The target is a (2Fe-2S) ferredoxin domain-containing protein from Bradymonadales, possibly just one domain of it.

Target sequence: MKPVDTSFCLAHLLVCVNERHGSSLPSCANKDAEAIYQRLRDWIEAHGMLSRIWLTRTGCLGWCHVQGTTVAIYPQNIWYRALTLEDCDRLIAEHLEPLLR

Starting antibody Fv, with each chain numbered sequentially: VH: EVQLQESGPSLVKPSQTLSLTCSVTGDSITSDMWSWIRKFPGNKLEYMGYIGVFGFTYYHPSLKSRISITRDTSKNQYYLQLNSVTTEDTATYYCASYDGDVWGAGTTVTVSS VL: DIVLTQSPATLSVTPGDSVSLSCRASQSVYSALHWYQQKSHESPRLLIKYASKLVSGIPSRFSGSGSGTDFTLSINSVETEDFGMYFCQQTLKYPYTFGGGTKLEIK

Predicted structure:
Amino acid sequence: MKPVDTSFCLAHLLVCVNERHGSSLPSCANKDAEAIYQRLRDWIEAHGMLSRIWLTRTGCLGWCHVQGTTVAIYPQNIWYRALTLEDCDRLIAEHLEPLLR
Amino acid sequence: EVQLQESGPSLVKPSQTLSLTCSVTGDSITSDMWSWIRKFPGNKLEYMGYIGVFGFTYYHPSLKSRISITRDTSKNQYYLQLNSVTTEDTATYYCASYDGDVWGAGTTVTVSS
Amino acid sequence: DIVLTQSPATLSVTPGDSVSLSCRASQSVYSALHWYQQKSHESPRLLIKYASKLVSGIPSRFSGSGSGTDFTLSINSVETEDFGMYFCQQTLKYPYTFGGGTKLEIK
């Protein structure tokens, strides 16, 4: 196996888009999970940060909620559950905008 | 109560720079993100850009070469500069909070010889 | 760019009528669609955010519905102060865009 140099990465955003069709178990995603991913990607791209702020769709992150999705930010180790599309702009302002300095 | 008010010239000649000020009262400009939006004759609205909490900006791609949004935190003001204006920049200019909840009254700018 | 198409362009009604205004997006904006009112000589006023969330202080006769590409603003029992322009806006992708507007006018 070969190591990867991650020193260029300022933040890695993990967005749960996991859906459980026909299950009684809550999923980490809702209909807006993909919208949240797309909004975050659009912001990162518009600010020229695609190489420095990494964004990944994930399966279940272990904090499923019916009101919204789970987003985690590393290496900062910041976690949100029940994140809505409206919450995205607050997440951007609090955690991503400071990385543009 | 947050209030926004635009100020600046109502008439600008082609090829000059349009400069507008938005004065913010009732909140610190560093606690939110702030936008410029314009309305052309014929009721077409255009989102021009914003300035973020830490002072970074986003600009509409069609304006990117001509626009600048800045702020002065000591005066609690933010600014629009639009370079090399033409008659097509004639519009009513609004400052607004990023979420669109609070708007200034708007200022009409005519670009004419 | 995401194009928002509003219809009808003009809607003439009598106070007390209930109305629906349409906004269609050229591609999915999910729930990132907002509704504004603008009366003559006034600035825009946010009515509905994220397709269906009523803004604090806006009368409950206003409601929004839809997701993806098709959105509706409904006014139950139009009042005289409701006449003016109505715009939809998307904030999913840059550049943010507005619809061309619907004029609500007295019959």

Nothing here has been measured: all structures and effects on binding are a model's predictions.

## Light K93R

Light Lys93 rests against the target's Asp42. With K93R as the only change, does predicted binding stay the same? Yes, roughly. Arginine keeps that contact and adds a hydrogen bond to target Gln38, to no clear benefit.

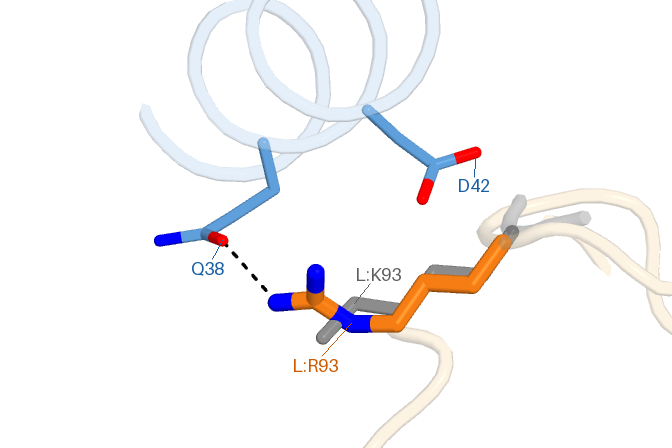
Light K93R beside Gln38 and Asp42, with the old side chain gray, the new one orange and target residues blue. In every panel, a dashed line is a polar contact in that particular model; a bond that most other predictions lack is treated as absent in the text.

## Heavy F54L

Heavy Phe54 lies against target Glu97 and Pro98. Does the F54L mutant hold on more tightly? Seemingly not; its predicted grip is similar. Leucine covers both residues and adds a backbone hydrogen bond with Glu97, so the ring looks dispensable.

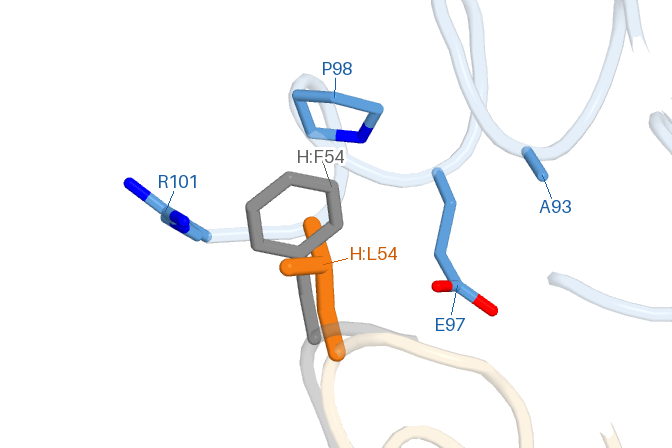
Heavy F54L with target Glu97 and Pro98.

## Heavy F54L, light K93R + Y94L

Both mutations return alongside light Y94L. Tyr94 hydrogen-bonds to target Arg39 and contacts Asp42, Trp43 and Ala46. Does predicted binding go down? No, it goes up, and this becomes the working design.

Leu94 keeps only a backbone hydrogen bond with Asp42, while light Tyr30 gains target Gln38 and light Leu92 leaves Ala35. These contacts don't explain the gain, which could come from Y94L or from the combination.

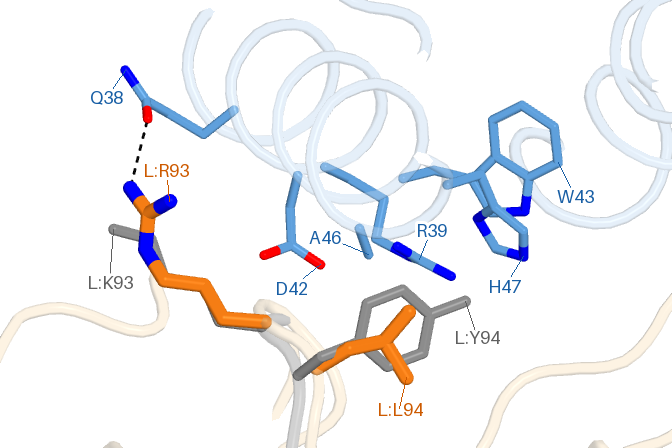
Light K93R + Y94L with target Gln38, Arg39, Asp42 and Trp43.

## Heavy G52R + Y58T, light Y30L + L92F

Heavy Gly52 grazes target Glu97, and Tyr58 sits on Ala46. Light Tyr30 covers target Glu34, Ala35 and Gln38, and Leu92 now meets Arg39. Would this mutant outcompete the working design? No, it is predicted to lose badly. No reliable pose emerges, so the cause is unclear.

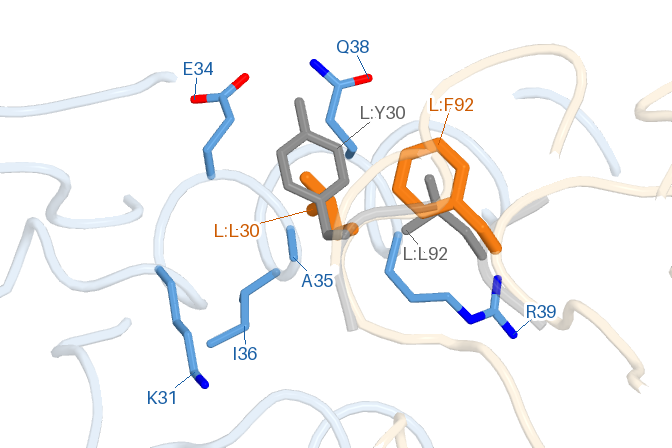
Light Y30L + L92F laid onto the earlier pose, near target Glu34, Ala35 and Arg39.

## Heavy F56R

Heavy Phe56 lies across target Glu97, Leu100 and Arg101, with a backbone hydrogen bond to Glu97. Is F56R a help, a hindrance or neither? A predicted hindrance. Arginine hydrogen-bonds to the Leu100 backbone but loses Glu97. A positive charge probably suits Leu100 and Arg101 less well than a neutral ring does.

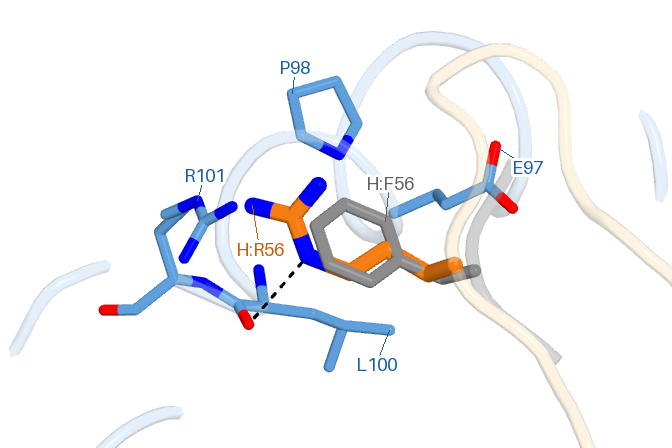
Heavy F56R with target Glu97, Leu100 and Arg101.

## Heavy M33R + V53Y, light R93Y

Heavy Met33 skims target Asp89, Val53 contacts Ala93 and Glu97, and light Arg93 meets Gln38 and Asp42. With these three mutations, does predicted binding stay the same? Yes, about the same.

Arg33 forms a salt bridge with Glu97, and Tyr53 leans on it too. However, heavy Leu54 loses Glu97, heavy Tyr98 loses Asp89, and light Tyr93 lacks the Gln38 bond. Gains and losses may cancel.

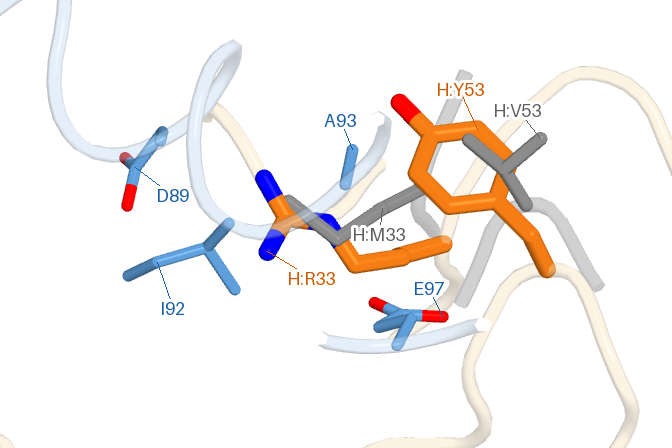
Heavy M33R + V53Y with target Asp89, Ala93 and Glu97.

## Heavy G52I, light Y50L + K53R + R93H

Besides heavy Gly52 and light Arg93, this changes light Tyr50, which covers target Leu85 and Glu86, and Lys53, which pairs with Glu86. Does it hold on more tightly? Seemingly not; the predicted grip loosens sharply, leaving no dependable pose. A branched side chain may not fit at 52, though the other mutations could be responsible.

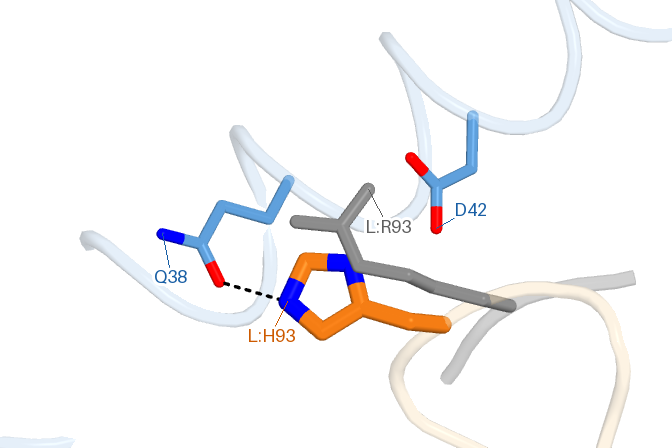
Light R93H with target Gln38 and Asp42.

## Heavy G52M + T57A + Y58R, light L92I

Heavy Gly52 and Thr57 brush target Glu97 and His47, while heavy Tyr58 and light Leu92 contact Ala46 and Arg39. Does predicted binding go down? Yes, steeply, and the model cannot place the antibody with confidence. Losing Gly52 is a recurring suspect, perhaps because the loop needs its small size or flexibility.

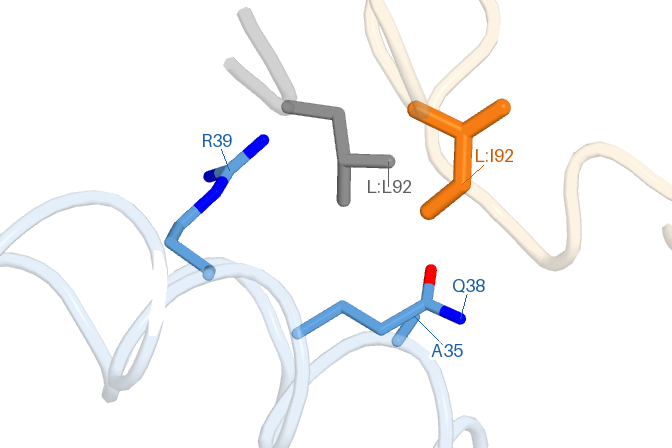
Light L92I with target Ala35, Gln38 and Arg39.

## Heavy Y50R + F56A + Y58W

Heavy Tyr50 hydrogen-bonds to target Trp43 and His47, Phe56 covers Leu100 and Arg101, and Tyr58 meets Ala46. Would this mutant outcompete the working design? No, it is predicted to lose.

The pose shifts: Arg50 reaches Ala93 and forms a salt bridge with Glu97, while Ala56 and Trp58 make no lasting contact. One charge pair apparently cannot replace three aromatic contacts.

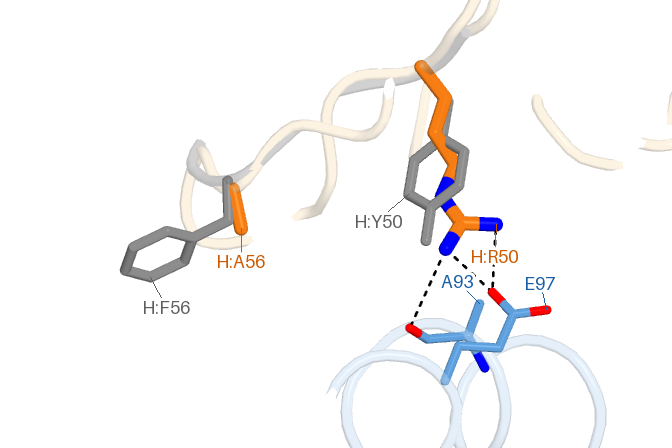
Heavy Y50R + F56A near target Ala93 and Glu97, with the old binder laid onto the new pose.

## Heavy Y50A + Y98I, light S31Y + L92E

Three hydrogen bonds are involved besides light Leu92's contact with target Arg39: heavy Tyr50's to the Trp43 and His47 pair, heavy Tyr98's to Arg39, and light Ser31's to Asp32. Help, hindrance or neither? A large predicted hindrance, with no credible pose. Removing so many polar anchors may be too much.

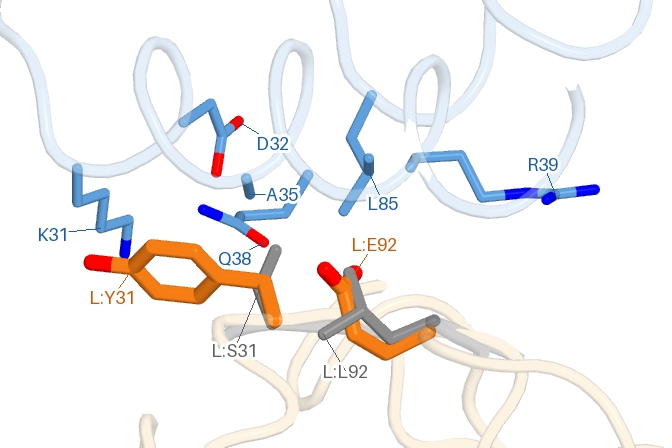
Light S31Y + L92E laid onto the earlier pose, near target Asp32 and Arg39.

## Heavy G52N + F56P, light Y50Q

Heavy Gly52 and Phe56 border target Glu97, and light Tyr50 covers Leu85 and Glu86. With these replaced, does predicted binding stay the same? No, it falls heavily, and the pose is unresolved. Two rings are gone, and proline may also distort the heavy loop.

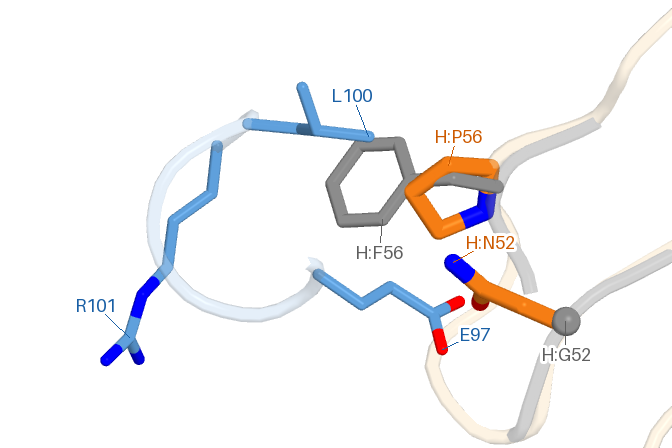
Heavy G52N + F56P laid onto the earlier pose, near target Glu97, Leu100 and Arg101.

## Heavy M33W

Heavy Met33 hardly reaches target Asp89. Does the M33W mutant hold on more tightly? Seemingly yes, in the prediction, and it becomes the working design.

Tryptophan settles against target Ile92 and Ala93 and hydrogen-bonds to Glu97. Its broad ring probably fills unused nonpolar space while its NH serves the acid. Arg33 also reached Glu97, but without that packing.

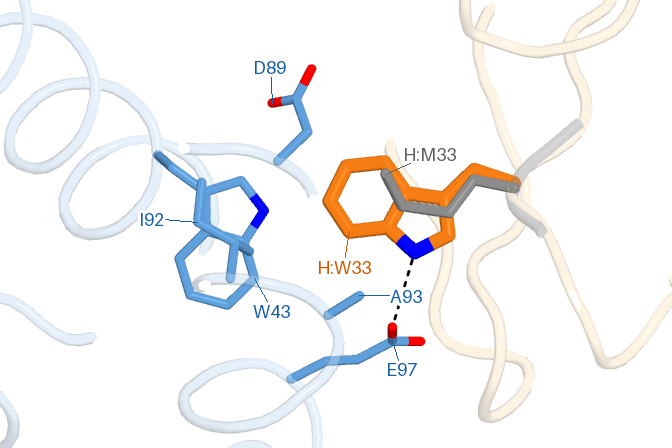
Heavy M33W with target Ile92, Ala93 and Glu97.

## Light T91I

Light Thr91 only grazes target Arg39. Does predicted binding go down after T91I? Yes, it does. Isoleucine makes no better contact, and its neighbors suffer: light Tyr30 loses Gln38, while Leu92 and Tyr96 stop packing on Arg39. The extra bulk may nudge these loops out of place.

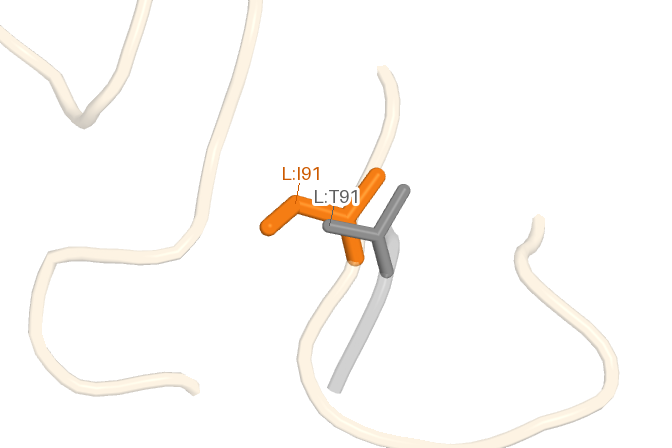
Light T91I, with no target residue close enough to draw.

## Heavy Y50D + L54M, light Y30F

Heavy Tyr50 bonds to target Trp43 and His47, Leu54 meets Glu97 and Pro98, and light Tyr30 covers Glu34, Ala35 and Gln38. Would this mutant outcompete the working design? No, it is predicted to lose by far.

Met54 and Phe30 preserve their contacts, but Asp50 finds no stable partner. That makes Y50D the likeliest cause, as aspartate lacks tyrosine's reach.

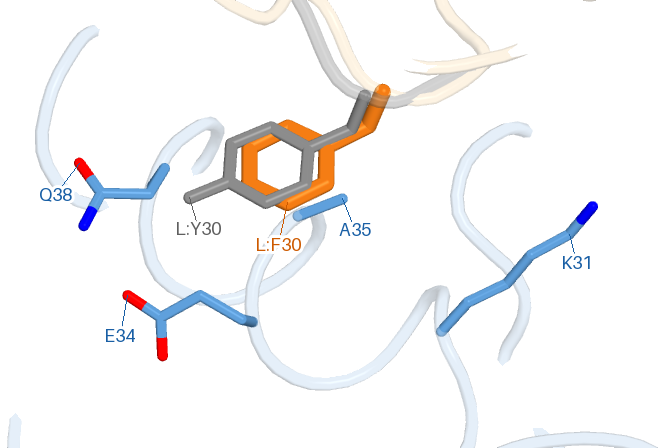
Light Y30F with target Glu34, Ala35 and Gln38.

## Heavy Y98G, light Y30D + L92I

Heavy Tyr98 bonds to target Arg39 and rests on Asp89, light Tyr30 lies by Glu34, and Leu92 touches Arg39. Help, hindrance or neither? A severe predicted hindrance, without a trustworthy pose. Glycine removes an anchor, and Asp30 may repel Glu34.

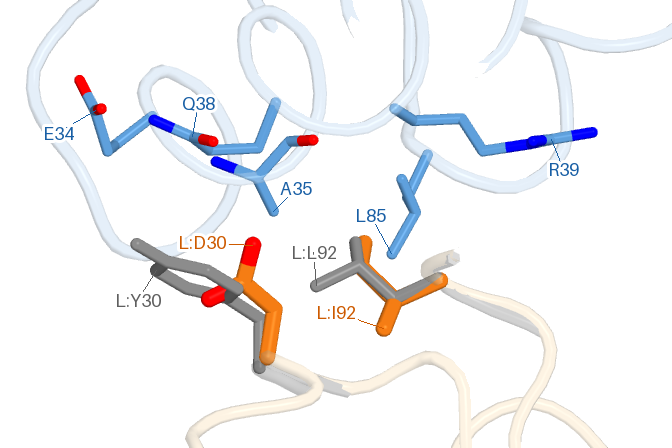
Light Y30D + L92I laid onto the earlier pose, near target Glu34 and Arg39.

## Heavy Y50N + G52L + Y58K, light Y30H

This replaces heavy Gly52, near target Glu97, and the tyrosines facing Trp43, Ala46 and Glu34. Does predicted binding stay the same? No, it drops greatly, and no convincing pose remains. Lost aromatic surface and crowding at 52 could both contribute.

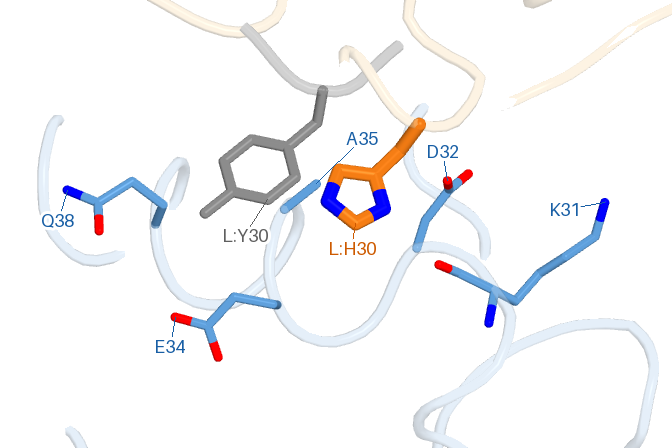
Light Y30H with target Glu34, Ala35 and Gln38.

## Heavy D99I, light S52N + V55E + Y96F

Light Tyr96 packs against and hydrogen-bonds to target Arg39, while heavy Asp99 and light Ser52 and Val55 have no consistent contacts. Does this mutant hold on more tightly? Seemingly yes: predicted binding improves, making it the working design.

Phe96 keeps the packing without the bond, Ile99 just brushes target Asp89, and Asn52 and Glu55 stay clear. Removing a negative charge near Asp89 may help, but no mutation is tested alone.

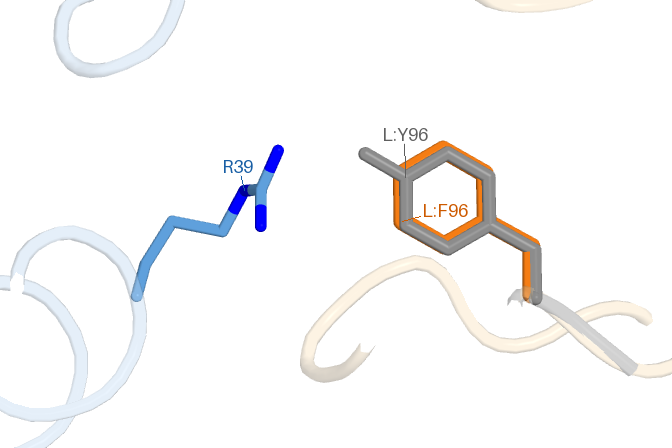
Light Y96F with target Arg39.

## What the predictions favor

The best design carries heavy M33W + F54L + D99I and light S52N + V55E + K93R + Y94L + Y96F. It is predicted to bind far better than the start, with moderate confidence in the interface.

Final sequence: VH: EVQLQESGPSLVKPSQTLSLTCSVTGDSITSDWWSWIRKFPGNKLEYMGYIGVLGFTYYHPSLKSRISITRDTSKNQYYLQLNSVTTEDTATYYCASYIGDVWGAGTTVTVSS VL: DIVLTQSPATLSVTPGDSVSLSCRASQSVYSALHWYQQKSHESPRLLIKYANKLESGIPSRFSGSGSGTDFTLSINSVETEDFGMYFCQQTLRLPFTFGGGTKLEIK

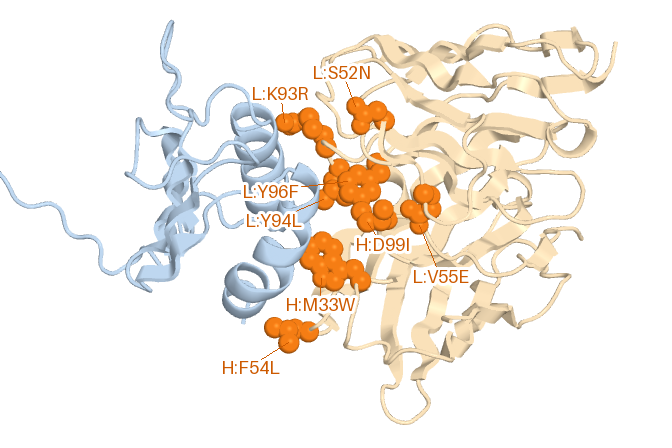
The final complex, with the target pale blue, the binder pale orange and changed side chains as orange spheres.

On the heavy chain, the predictions favor tryptophan at 33 against target Trp43, Ile92, Ala93 and Glu97, the only gain traced to a single mutation. They also favor keeping Tyr50 for Trp43 and His47, Phe56 for Leu100 and Arg101, Tyr58 for Ala46, and Tyr98 for Arg39. Position 54 accepts leucine or phenylalanine over Pro98.

On the light chain, they favor rings at 30 and 50, over target Ala35 and Leu85, and lysines at 49 and 53 to pair with Glu86. Leu92 and Phe96 pack against Arg39, while position 93 takes lysine or arginine beside Asp42.

They disfavor arginine at heavy 56 and isoleucine at light 91. Replacing heavy Gly52 or Tyr50 also looks risky, as every such mutant fares worse, though always alongside other mutations.